# Minibinder mutations against ADP-ribosyl cyclase/cyclic ADP-ribose hydrolase

The target is ADP-ribosyl cyclase/cyclic ADP-ribose hydrolase: MAINEEATPSPSSSRPWKYHVFLSFRGEDTRNNFTGHLCRALRQKGINTFMDDELRRGEDISTALLQAIEESKISIIVFSEDYASSKWCLDELVKILDCKKSFEQMVWPVFYKVDPSDIRNYRASFGKALANHECKFKDNMEKVQIWKAALKEAANLSGWPLLDEYFSIHPL

Starting minibinder: MRRLREIERALRILFADLDPEERRIAFAIFYGLVRSDPDLPPFSLRVNGNELRYERDPDGRPTFRFRSSDPRKRRRFRELERQ

Modelled complex:
Amino acid sequence: MAINEEATPSPSSSRPWKYHVFLSFRGEDTRNNFTGHLCRALRQKGINTFMDDELRRGEDISTALLQAIEESKISIIVFSEDYASSKWCLDELVKILDCKKSFEQMVWPVFYKVDPSDIRNYRASFGKALANHECKFKDNMEKVQIWKAALKEAANLSGWPLLDEYFSIHPL
Amino acid sequence: MRRLREIERALRILFADLDPEERRIAFAIFYGLVRSDPDLPPFSLRVNGNELRYERDPDGRPTFRFRSSDPRKRRRFRELERQ
Repeated sequence: MAINEEATPSPSSSRPWKYHVFLSFRGEDTRNNFTGHLCRALRQKGINTFMDDELRRGEDISTALLQAIEESKISIIVFSEDYASSKWCLDELVKILDCKKSFEQMVWPVFYKVDPSDIRNYRASFGKALANHECKFKDNMEKVQIWKAALKEAANLSGWPLLDEYFSIHPL
Repeated sequence: MRRLREIERALRILFADLDPEERRIAFAIFYGLVRSDPDLPPFSLRVNGNELRYERDPDGRPTFRFRSSDPRKRRRFRELERQ
């Protein structure tokens, strides 16, 4: 870390960042609604946001995507119904959690129309997706176990369990 | 909207532990999503033992819910309820 960054107030990071926010999401679920709106809202506030949802072809996640994760201050994970059906989303998730450990990056899970307990306990669409991956990747079950561990870790990031005491506001 | 100032106060309580840049991002999430899509489906955001939730109540009205593992924040929320 450069001393000049500590002496210069920077709103973005303790390390040089290219992006304030990296968005991890399932494009088929949320590109044209929740995540698209989120990205626009962040960018309209001057928050440099990486949103790249269509270069996941072939066997491996792109180098550019991996670099974007590394060069981001915060990764926001938008969990949605089909998030775990995509091996690329799961590979992104593993990388995001690695960066959290290696670079002390923050990770903020968003649960969009999904219950975190279904992710943590591999139920509903998450259970189905993992069962399909177990079948498809029989020769690399170690990878499937890594994906399962990452899902559970991410679902627990925010201090599980929380008390059910809510303060509620109804906007008119 | 009078309720906007209440929501902002609740957000400041909920995210008091975030640095200024992180809090700016959390506020941008809230304002951008709520203002850009009034029919937005339910979601929740969890940060460091804190949860912001957007959902509809049984009457179909949009509702913001705030909870925290921090007992000081919970007390401040109870104080806001009493006004």

All structures and effects on binding here are computed predictions, not measurements.

## Design 1: L80F

L80F against the starting design, our first incumbent, is a tie in predicted binding. In the binder's third helix, Leu80 rests against target Phe167, and phenylalanine does the same. Either hydrophobic side chain appears sufficient, so Leu80 stays.

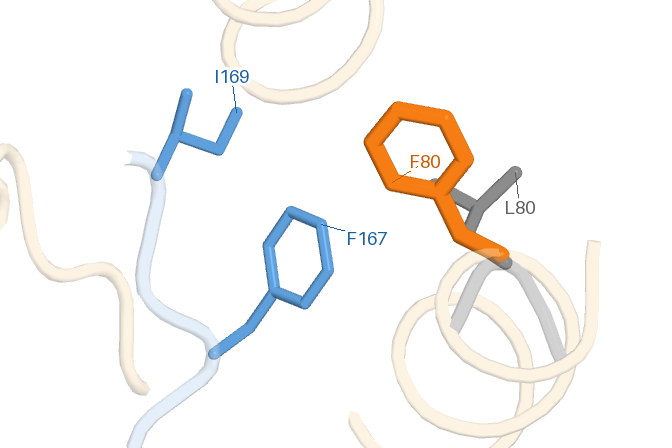
L80F beside target Phe167 and Ile169, with the old side chain gray, the new one orange and target residues blue. Dashes in these pictures mark polar contacts in a single prediction; the text goes by what most predictions agree on, which may be fewer bonds.

## Design 2: R24E/F43I

Against the target, R24E/F43I makes for an essentially unchanged binder in the prediction. In helix 2, binder Arg24 hydrogen bonds to the backbone of target Lys45 and lies against Ile47; glutamate only grazes them. In strand 1, isoleucine keeps binder Phe43's contacts with target Phe34 and Tyr112 but loses Val110. These lost contacts seem dispensable, although new packing by binder Ile25 and Ile29 may compensate. Neither mutation is kept.

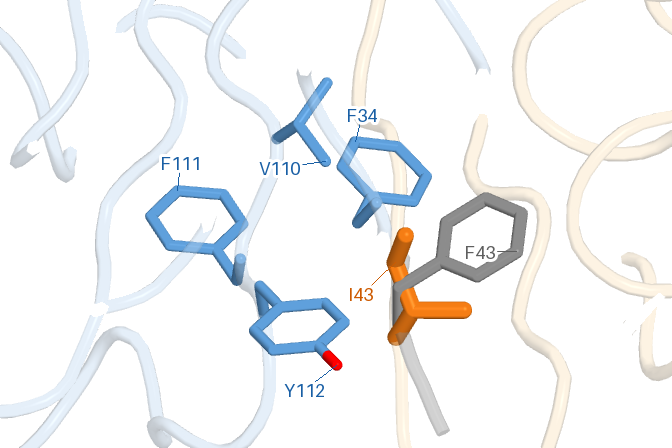
F43I with target Phe34, Val110, Phe111 and Tyr112.

## Design 3: R46V

Versus the incumbent, R46V is predicted to bind better. Binder Arg46, in strand 1, pairs its backbone with target Pro109 and touches Phe111 and Ser158, but places its positive charge near target Arg120. Valine keeps the pairing and packing and adds packing against Pro109, while a backbone hydrogen bond to Ser158 goes.

The gain plausibly comes from removing charge repulsion and supplying a compact, β-branched residue suited to a strand. This design becomes the incumbent.

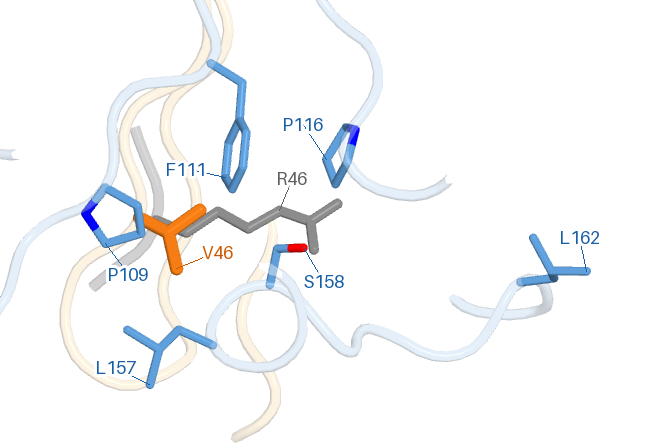
R46V among target Pro109, Phe111, Pro116, Leu157, Ser158 and Leu162.

## Design 4: P41R

For P41R, the predicted binding verdict is favorable. In the loop before the binder's first strand, proline and arginine both lie against target Tyr112 and Lys113. Nearby, binder Asp37 gains contact with target His37, and binder Leu40 with target Phe34. Arginine may let the loop settle differently, but its own contacts do not explain the gain. P41R joins R46V in the incumbent.

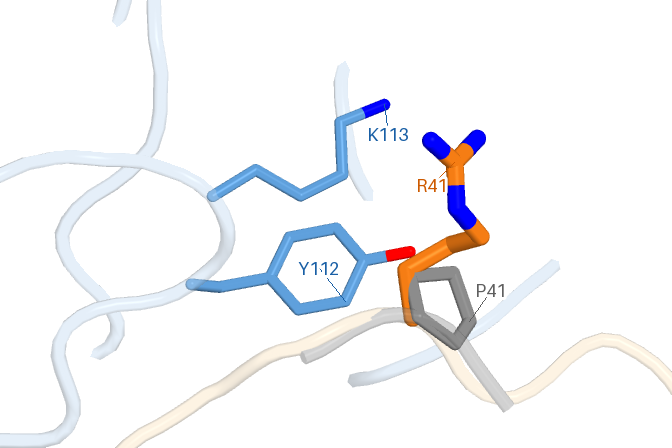
P41R beside target Tyr112 and Lys113.

## Design 5: E21M/R78H

After E21M/R78H, the binder is expected to hold the target about as tightly as the incumbent does. In helix 2, binder Glu21 forms a hydrogen bond with target His20 and a salt bridge with Lys73; methionine retains only packing against His20. In helix 3, histidine gives up binder Arg78's salt bridge to target Glu165. These polar links may contribute little, as is common where water competes for them. The incumbent stays.

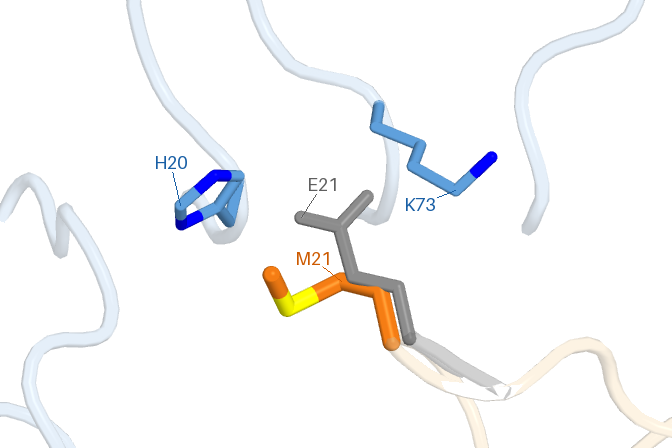
E21M with target His20 and Lys73.

## Design 6: E6D

E6D against the incumbent is a tie in computed binding. Binder Glu6, in helix 1, hardly reaches target Ile169, and the same holds for aspartate. Shortening such a peripheral side chain while preserving its charge seems to matter little. Glu6 is retained.

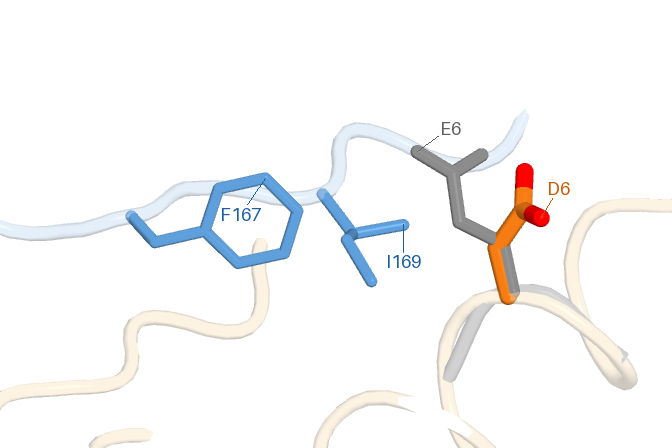
E6D near target Phe167 and Ile169.

## Design 7: R65S

R65S makes for a binder of much the same predicted affinity. In strand 3, binder Arg65 touches target Tyr166 and Ser168 and hydrogen bonds to the latter. Serine preserves both the Tyr166 contact and the hydrogen bond, suggesting that arginine's length and charge are unnecessary here. The mutation is not carried forward.

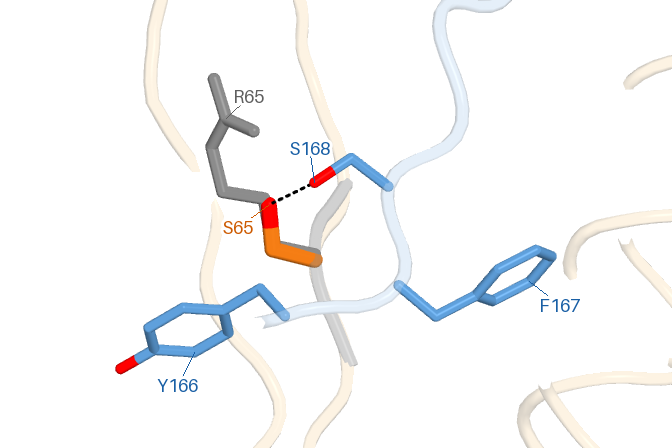
R65S alongside target Tyr166, Phe167 and Ser168.

## Design 8: R41T

Versus the incumbent, R41T is predicted to bind worse. Threonine in this binder loop still touches target Tyr112 and Lys113, but binder Asp37 loses the contact with target His37 that appeared with P41R. Proline, arginine and threonine all meet the same partners, so arginine's advantage over the other two may be indirect, perhaps through loop shape. Arg41 stays.

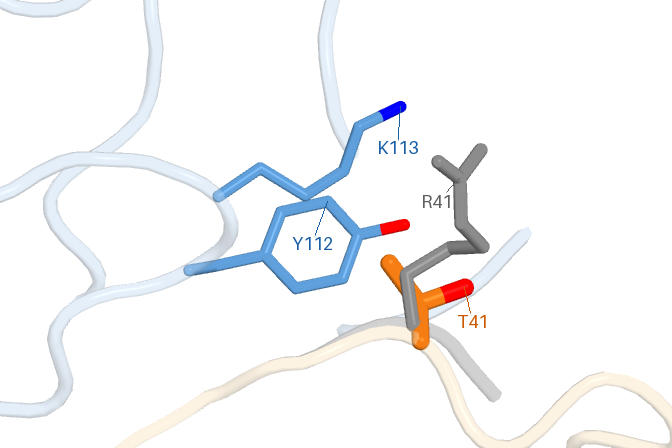
R41T beside target Tyr112 and Lys113.

## Design 9: S44A

For S44A, the computed binding verdict is neutral. Binder Ser44, in strand 1, makes a backbone-to-backbone hydrogen bond with target Phe111. That bond does not involve the serine hydroxyl, and alanine preserves it, which likely explains the tolerance. The incumbent is unchanged.

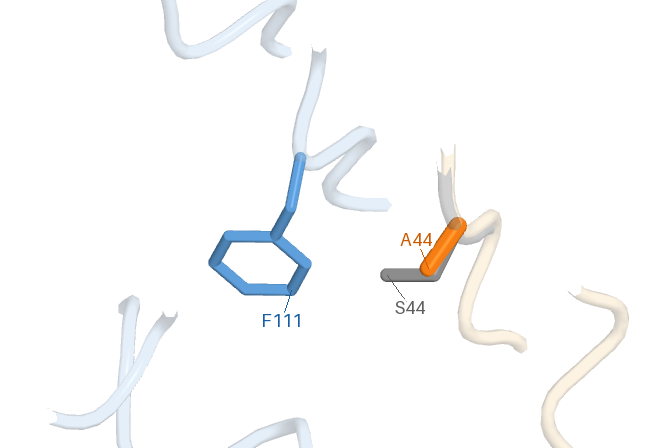
S44A next to target Phe111.

## Design 10: P62S

After P62S, the modelled binder grips the target about as tightly as the incumbent does. Whether proline or serine, this residue of the binder's third strand only skims target Ile169, His170 and Pro171. There is apparently little interaction to gain or lose by this exchange, and Pro62 remains.

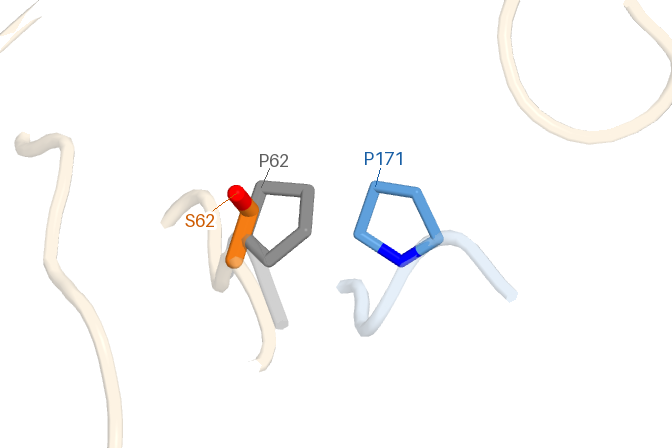
P62S near target Pro171.

## Design 11: F64L

F64L against the incumbent ends in a predicted tie. In strand 3, binder Phe64 pairs its backbone with target Ile169 and leans on Pro171. Leucine does both jobs, so an aromatic ring seems optional. The incumbent keeps Phe64.

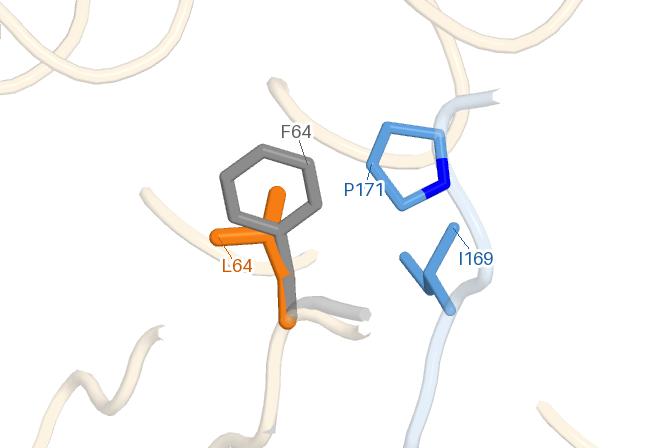
F64L with target Ile169 and Pro171.

## Design 12: L33Y/V46M

Against the target, L33Y/V46M is predicted to make a far worse binder. In helix 2, binder Leu33 contacts target Phe34 and Leu38, whereas tyrosine keeps only Phe34. In strand 1, binder Val46 pairs with target Pro109 and fits against Pro109, Phe111 and Ser158; methionine makes no consistent target contact, even through its backbone. Binder Arg24, Ile25 and Asp37 also lose contacts.

Such scattered losses suggest that extra bulk shifts the binder on the target, but we cannot assign the damage to either mutation alone. Both are discarded.

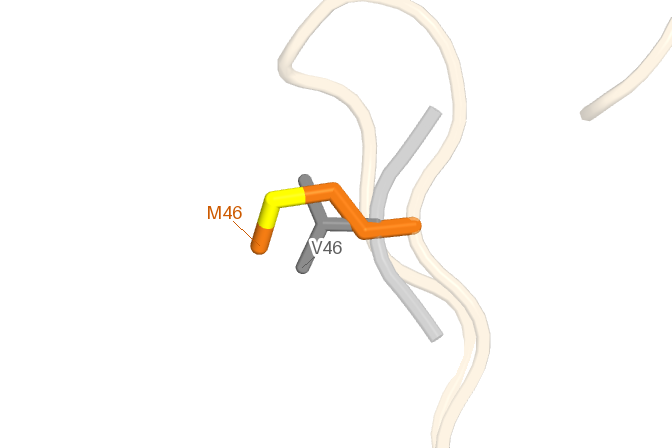
V46M, with the old binder laid onto the new pose.

## Design 13: L18I/R65L

Versus the incumbent, L18I/R65L is expected to bind about equally well. Binder Leu18, in a loop, touches target Trp108, while isoleucine has no stable partner. At binder position 65, leucine keeps target Tyr166 but loses the packing and hydrogen bond with Ser168. Arginine, serine and leucine thus all appear acceptable on this part of strand 3. Neither mutation is adopted.

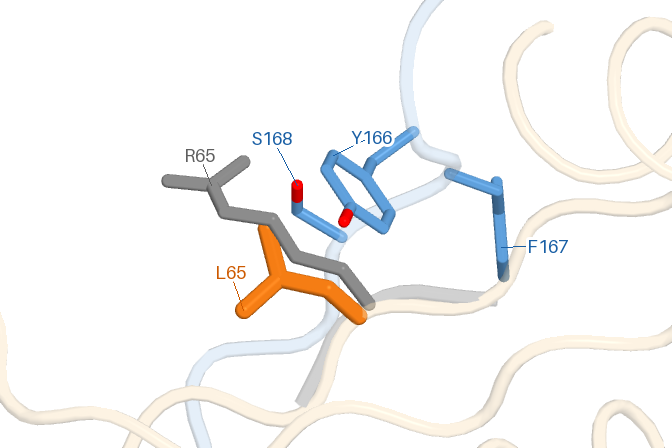
R65L alongside target Tyr166, Phe167 and Ser168.

## Design 14: G32T/S44A

For G32T/S44A, the predicted binding verdict is favorable. Binder Gly32, in helix 2, has no side chain and merely brushes target Ala41; threonine reaches Phe34, His37 and Leu38 on a target helix. Binder Ala44 keeps the backbone bond to target Phe111 and now also nestles against that residue.

Since S44A alone is neutral on the same incumbent in design 9, G32T probably drives the gain by filling space between the helices, although cooperation between the mutations remains possible. Both enter the incumbent.

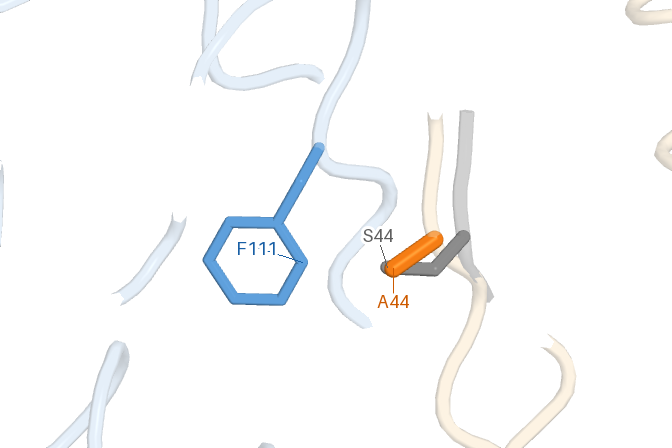
S44A beside target Phe111.

## Design 15: P42Q

After P42Q, the binder is predicted to hold on about as tightly as the incumbent does. Binder Pro42, just before strand 1, shares a backbone hydrogen bond with target Lys113. Glutamine preserves it and adds packing against target Lys113 and Val114, while binder Arg41 loses its Lys113 contact. The gains and losses may cancel, and Pro42 stays.

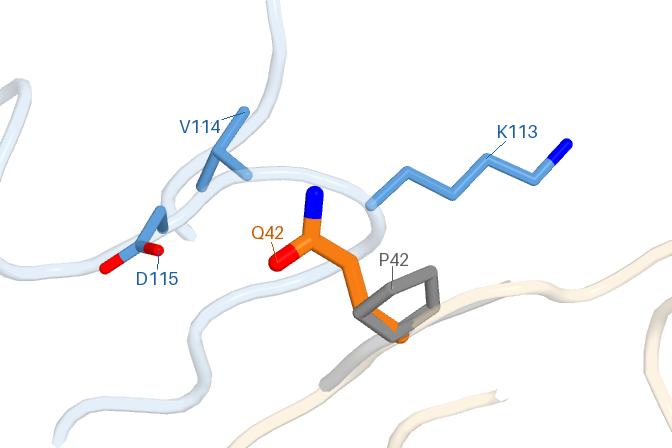
P42Q with target Lys113, Val114 and Asp115.

## The final design

The best overall is design 14, carrying G32T/P41R/S44A/R46V. It is predicted to bind far better than the starting design, and its interface is modelled with confidence.

Final sequence: MRRLREIERALRILFADLDPEERRIAFAIFYTLVRSDPDLRPFALVVNGNELRYERDPDGRPTFRFRSSDPRKRRRFRELERQ

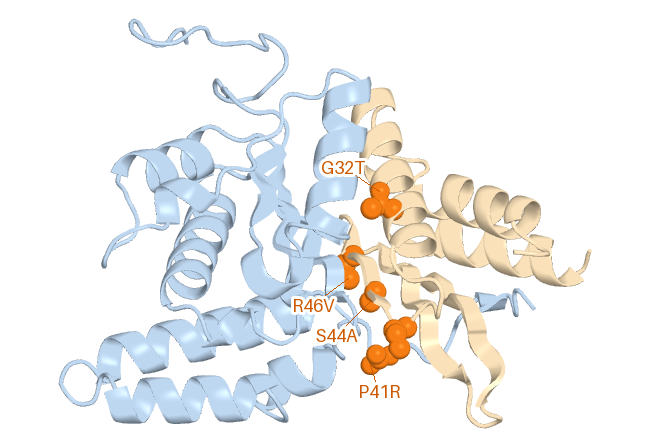
The final complex, with the target pale blue, the binder pale orange and the side chains that differ from the start as orange spheres.

## What this target wants

The predictions favor two stretches of backbone pairing: binder positions 42, 44 and 46 with target Lys113, Phe111 and Pro109, and binder positions 64 and 66 with target Ile169 and Phe167. The substitutions tried at 42, 44 and 64 preserve this pairing and are tolerated. Position 46 is more selective, favoring compact, uncharged valine over arginine.

Largely hydrophobic packing surrounds these strands. Binder Ile25, Ala26 and Ile29 cover target Trp108, while binder Phe66, Phe77 and Leu80 gather around target Phe167, though of these only position 80 is varied. The predictions also favor a small side chain, threonine, over glycine at binder position 32, and arginine over proline or threonine at 41.

They argue against positive charge at binder position 46, near target Arg120, and against enlarging 33 and 46 together to tyrosine and methionine. The mutations tried at binder positions 6, 18, 21, 24, 43, 62, 65, 78 and 80 leave predicted binding about the same.